# A nanobody against a polymerase beta nucleotidyltransferase domain

The starting design was a 121-residue nanobody directed at a polymerase beta nucleotidyltransferase domain-containing protein from Ignavibacteria.

Target sequence: MNKAELKNKIVDSLKGEKEIERIIIFGSFNKSKSPNDIDIAVVQNSSDNYLTLALKYRKLIRNISKEIAVDIFPIVGKNKNSFFTSEVASGEVIYARGN

Starting design: EVQLVESGGGLVQPGRSLTLSCAASGFTISNYLMTWYRQAPGKQRELVAFIQKRRGAYADSVKGRFTISRDNAKNSIYLQMNSLRPEDTALYYCAAELRRDKYDNDEPDYWGQGTQVTVSS

Every structure here was a computed model, and every effect on binding was predicted from such models rather than measured. Numbering runs sequentially along each chain, not by an antibody scheme.

The binder sat mainly on CDR2. Its F50 and A57, with framework L47, covered a helical patch of target Y50, L51, A54 and L55. Binder residues 52 to 55 lay along the target strand from D71 to F73, while CDR3 reached target R62.

## 1. R55K/N105S

Binder R55 rested against target F73, while N105 in CDR3 had no steady partner. Under R55K/N105S, predicted affinity moved downward. The mutant could not be placed reliably, so contacts could not explain the loss. The start remained the working design.

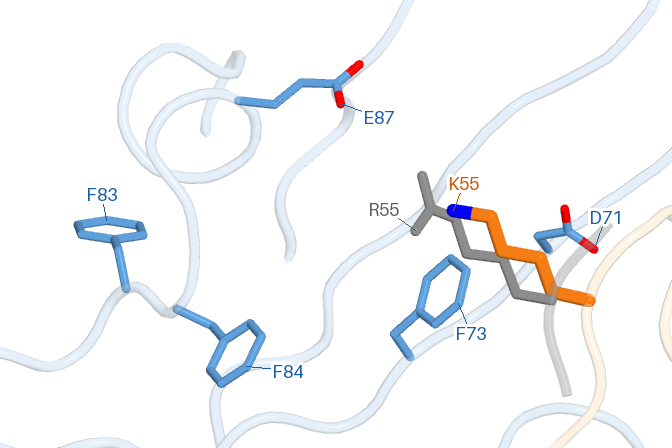
R55K near target F73, F83 and F84, with the old side chain gray, the new one orange and target residues blue. The close-ups each come from a single predicted structure, whose polar contacts are dashed; the description keeps to bonds found in a majority of the models.

## 2. N31G/Y103L

N31 in CDR1 grazed target R58 and A69, and Y103 in CDR3 made no lasting contact. When it came to N31G/Y103L, modelled binding stayed about where it was, and the pair was not kept. G31 lost touch with the target, and L103 brushed target R62. Binder R54 lost its salt bridges to target D37 and D39, suggesting that they contributed little.

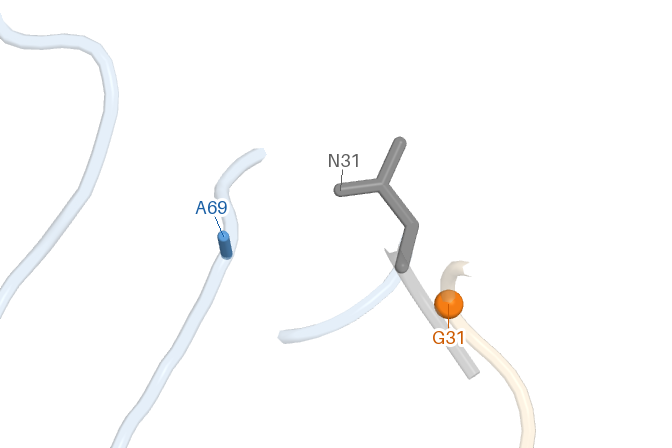
N31G beside target A69.

## 3. L33W/D101P

L33 in CDR1 lightly touched target L55 and R58, while D101 in CDR3 had no stable contact. Following L33W/D101P, the binder was predicted to bind more tightly, and this became the working design.

The pose shifted. W33 leaned on target R58, and P101 settled against the helical R62, S65 and K66. Binder R99 gained a salt bridge to target D37, while binder Q52 left target R58 and met F73. Proline may have stiffened the loop in a suitable shape, although this mutant could not separate the two changes.

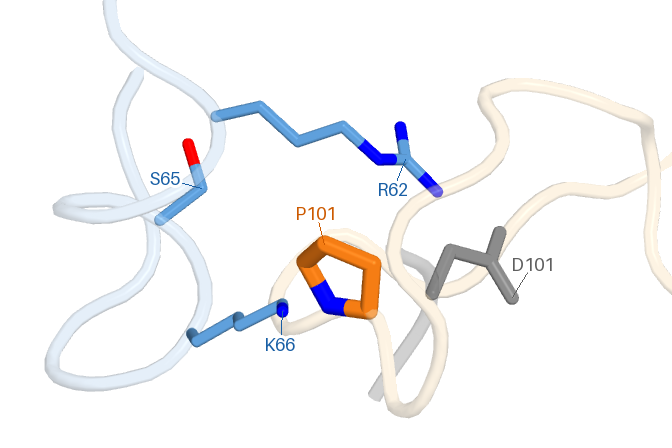
D101P with target R62, S65 and K66, the old binder laid onto the new pose.

## 4. R55Y

Binder R55 now lay against target F73 and F84. Judged against the working design, R55Y conferred improved predicted binding and was carried forward. Tyrosine kept both partners and added target F83. An aromatic ring probably suited this phenylalanine cluster better than a flexible, charged side chain.

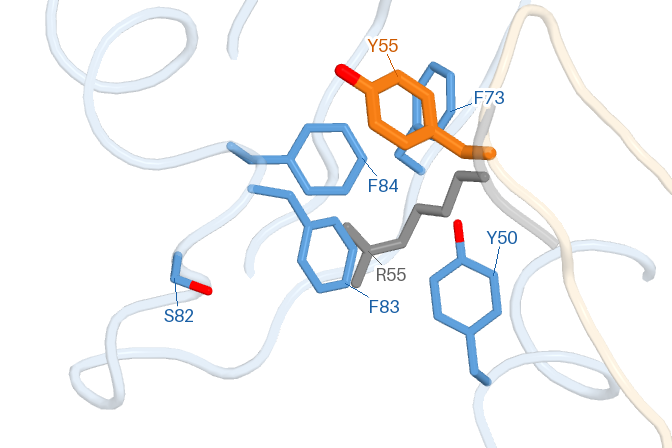
R55Y among target Y50, F73, F83 and F84.

## 5. W33L/N105S

Binder W33 contacted target R58, and the backbone of N105 hydrogen-bonded to target R62. Introduced together, W33L/N105S gave an improved computed affinity, and both entered the working design.

The restored leucine still met R58, S105 only skimmed R62, and binder E97 moved its salt bridge from R62 to R58. Neither change could be credited alone, but tryptophan was evidently dispensable.

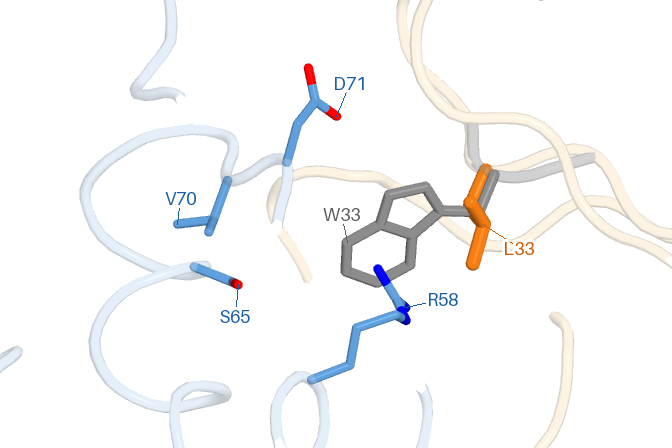
W33L near target R58, V70 and D71.

## 6. Y55D

Binder Y55 nestled against target F73, F83 and F84. Under Y55D, predicted affinity fell steeply, so tyrosine stayed. Aspartate reached only F73, and binder K53 lost salt bridges to target D39 and D71. A short, charged group likely covered the cluster poorly and was costly to strip of water.

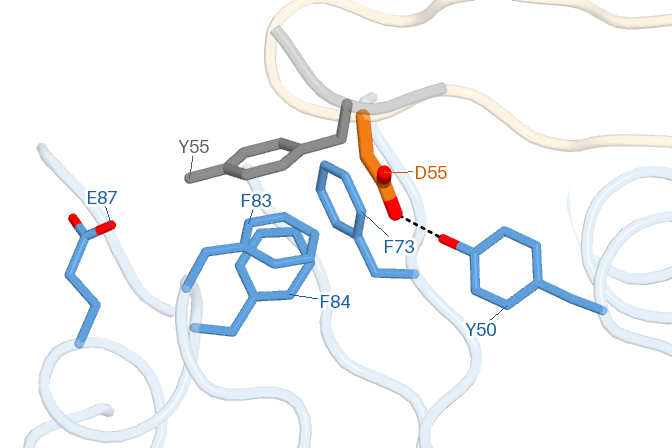
Y55D with target F73, F83, F84 and E87.

## 7. A59M/R100Y

A59 in CDR2 grazed target L51. R100 in CDR3 hydrogen-bonded to the backbone of target K66 and E67 and lay across I68 and A69. With A59M/R100Y, modelled binding got much worse, and the pair was dropped.

M59 still only grazed L51, while Y100 retained just I68. The lost hydrogen bonds were the likelier cause, since arginine suits the exposed carbonyls at a helix end, but the changes were not tested separately.

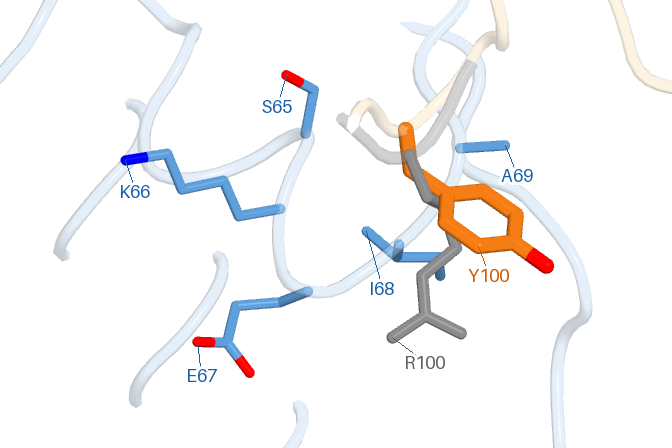
R100Y beside target S65 through A69.

## 8. Q52R/R54V

Binder Q52 hydrogen-bonded to the backbone of target I72 and touched D71 and F73. Binder R54 by now had no steady partner. Following Q52R/R54V, the binder was expected to bind far less tightly, and neither change was kept. No dependable pose emerged. Arginine may have been too long for the glutamine's place, though R54V could also have contributed.

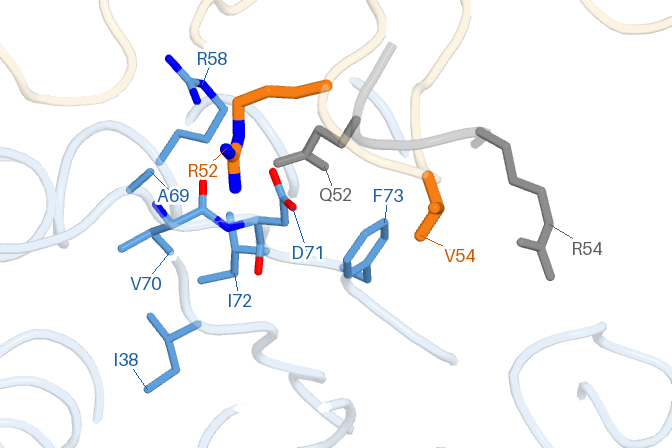
Q52R/R54V laid onto the earlier design's pose, near target D71, I72 and F73.

## 9. P101S

Binder P101 sat against target R62, S65 and K66. Compared with the working design, P101S conferred diminished predicted binding, so proline stayed. Serine formed hydrogen bonds to R62 and S65 but lost K66, and binder F50 parted from target L55. The new bonds apparently did not repay the loss of proline's fit and rigidity.

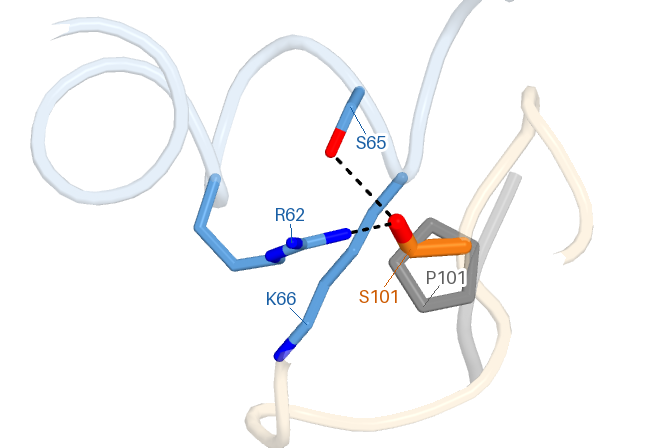
P101S beside target R62, S65 and K66.

## 10. R54S/K102R

Binder R54 had no consistent contact, and K102 in CDR3 just reached target K66. Introducing R54S/K102R left computed affinity roughly conserved, and the working design stood. Neither new residue engaged the target steadily, suggesting that both positions were peripheral and that Q52R was the likelier problem in mutant 8.

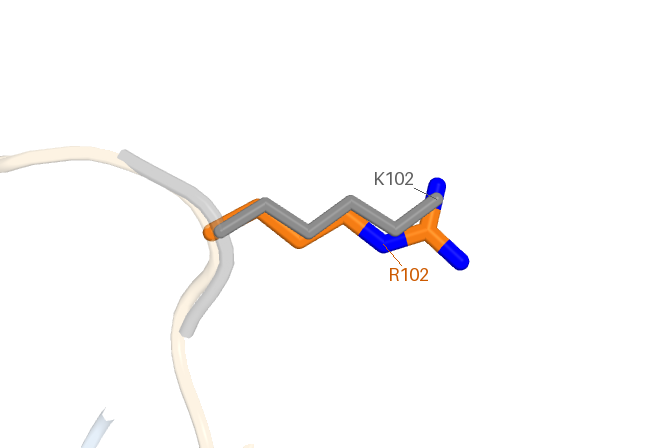
K102R, with no target residue close enough to be drawn.

## 11. L33D/R100L

Binder L33 leaned on target R58, while R100 held the target stretch from K66 to A69. Under L33D/R100L, predicted affinity dropped sharply, and the pair was discarded.

D33 formed a salt bridge with R58 but sat near the like charge of target D71. L100 touched target E67 and I68 without the backbone hydrogen bonds. Repulsion, the lost bonds or both could have been responsible.

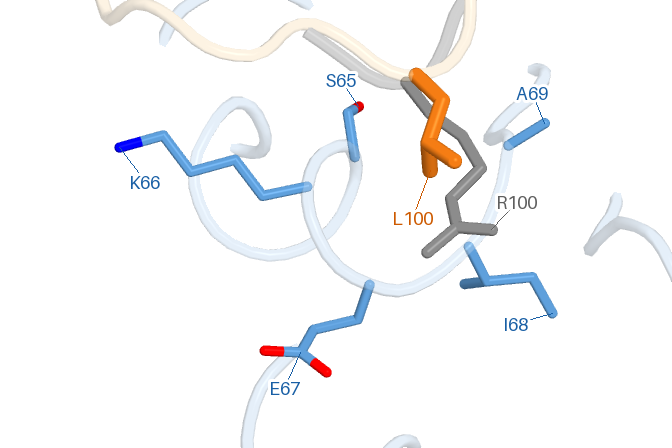
R100L near target K66, E67, I68 and A69.

## 12. Q52Y/Y103Q

Binder Q52 held the target strand at I72, and Y103 brushed target K66. When it came to Q52Y/Y103Q, modelled binding got far worse, and neither change was retained. The pose was too uncertain to interpret. As in mutant 8, a larger residue at 52 accompanied a large loss, consistent with crowding at the strand but not proof of it.

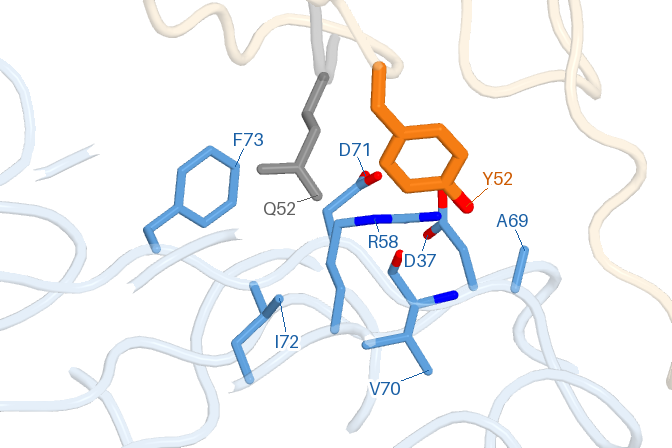
Q52Y laid onto the earlier design's pose, near target R58, D71, I72 and F73.

## 13. R99V/P101Q

Binder R99 formed salt bridges with target D37 and D71 and touched A69, while P101 met target R62, S65 and K66. Following R99V/P101Q, the binder was predicted to bind much less tightly, and the mutant was set aside.

It adopted a different pose, with the V99 backbone hydrogen-bonded to target R58 and Q101 disengaged. Removing two supports at once probably unseated CDR3.

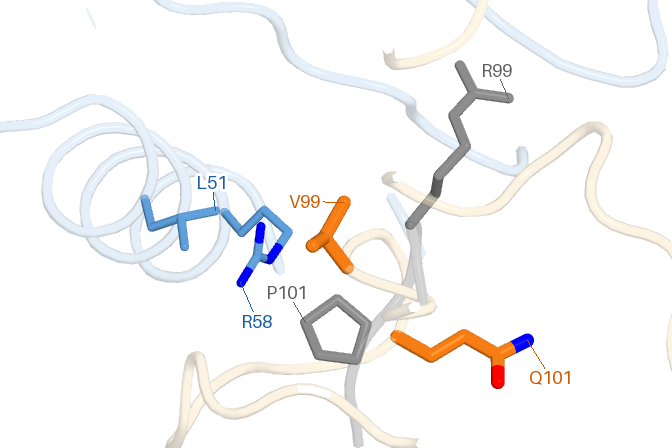
R99V/P101Q with target L51 and R58, the old binder laid onto the new pose.

## 14. L33D/R99H

Binder L33 contacted target R58, and R99 paired with target D37 and D71. Judged against the working design, L33D/R99H conferred greatly diminished predicted binding and was not kept. Without a reliable pose, the cause remained uncertain. Adding an acid near D71 while replacing arginine with mostly neutral histidine plausibly spoiled the charge match.

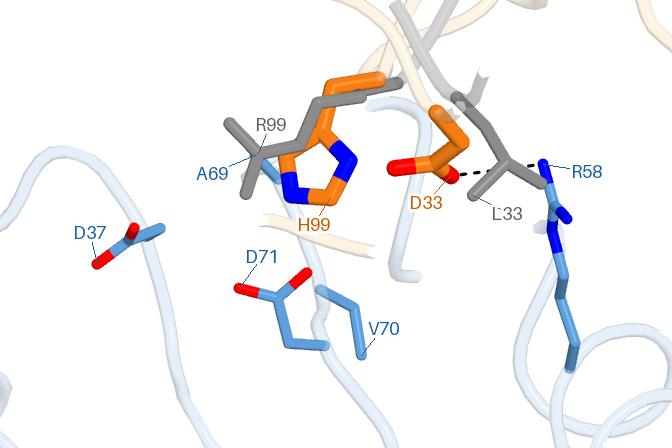
L33D/R99H near target D37, R58 and D71.

## 15. A59E

Binder A59 made only glancing contact with target L51. Introduced alone, A59E gave an essentially conserved computed affinity, and alanine stayed. Glutamate touched L51 just as lightly. The position appeared tolerant, which pointed further toward R100Y as the trouble in mutant 7.

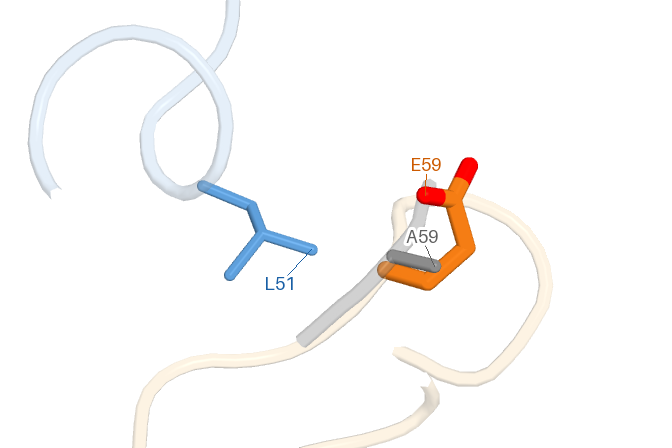
A59E beside target L51.

## 16. D106Y

D106 in CDR3 formed salt bridges with target K59 and R62. Under D106Y, predicted affinity hardly moved, and the change was not adopted. Tyrosine lay against the same residues, while R62 gained a salt bridge with binder E97 and a hydrogen bond to the binder's Y103 backbone. These contacts may have offset the lost charge pairs.

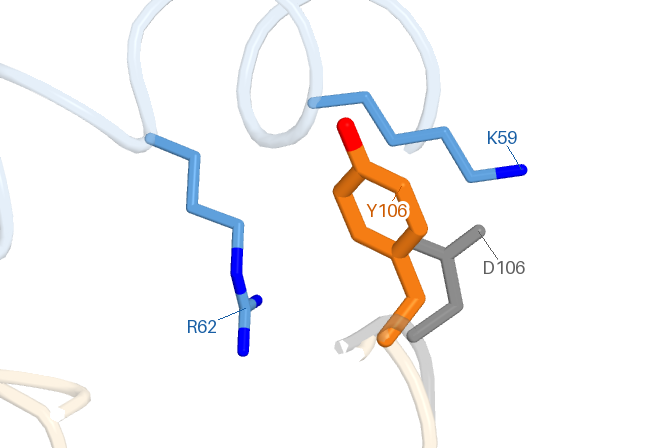
D106Y beside target K59 and R62.

## The best design and what the target wants

Mutant 5 was the best of the series. It differed from the start by R55Y/D101P/N105S and was predicted to bind far better, with a confidently modelled interface.

Final design: EVQLVESGGGLVQPGRSLTLSCAASGFTISNYLMTWYRQAPGKQRELVAFIQKRYGAYADSVKGRFTISRDNAKNSIYLQMNSLRPEDTALYYCAAELRRPKYDSDEPDYWGQGTQVTVSS

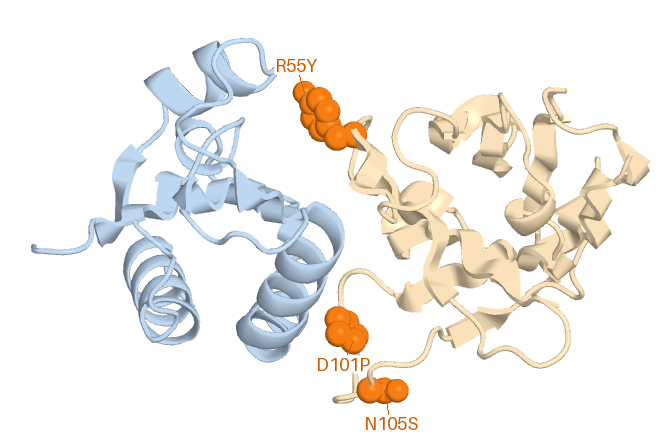
The final complex, with the target pale blue, the binder pale orange and side chains that differ from the start as orange spheres.

The predictions favored an aromatic residue at binder position 55, against target F73, F83 and F84, and proline at 101, against the helix bearing R62, S65 and K66. Single changes supported both preferences.

Paired changes suggested keeping glutamine at 52 for the target strand, arginine at 99 for the acidic D37 and D71, arginine at 100 for the helix end, and leucine at 33 beside R58. Binder L47, F50 and A57 covered the hydrophobic helical patch, while K53, E97 and D104 supplied complementary charges, though none of these was varied.

Binder positions 54, 59, 102 and 106 tolerated at least one substitute each. The predictions disfavored aspartate at 55 and serine at 101 and, less certainly, added bulk at 52, an acid at 33, or the loss of arginine at 99 or 100.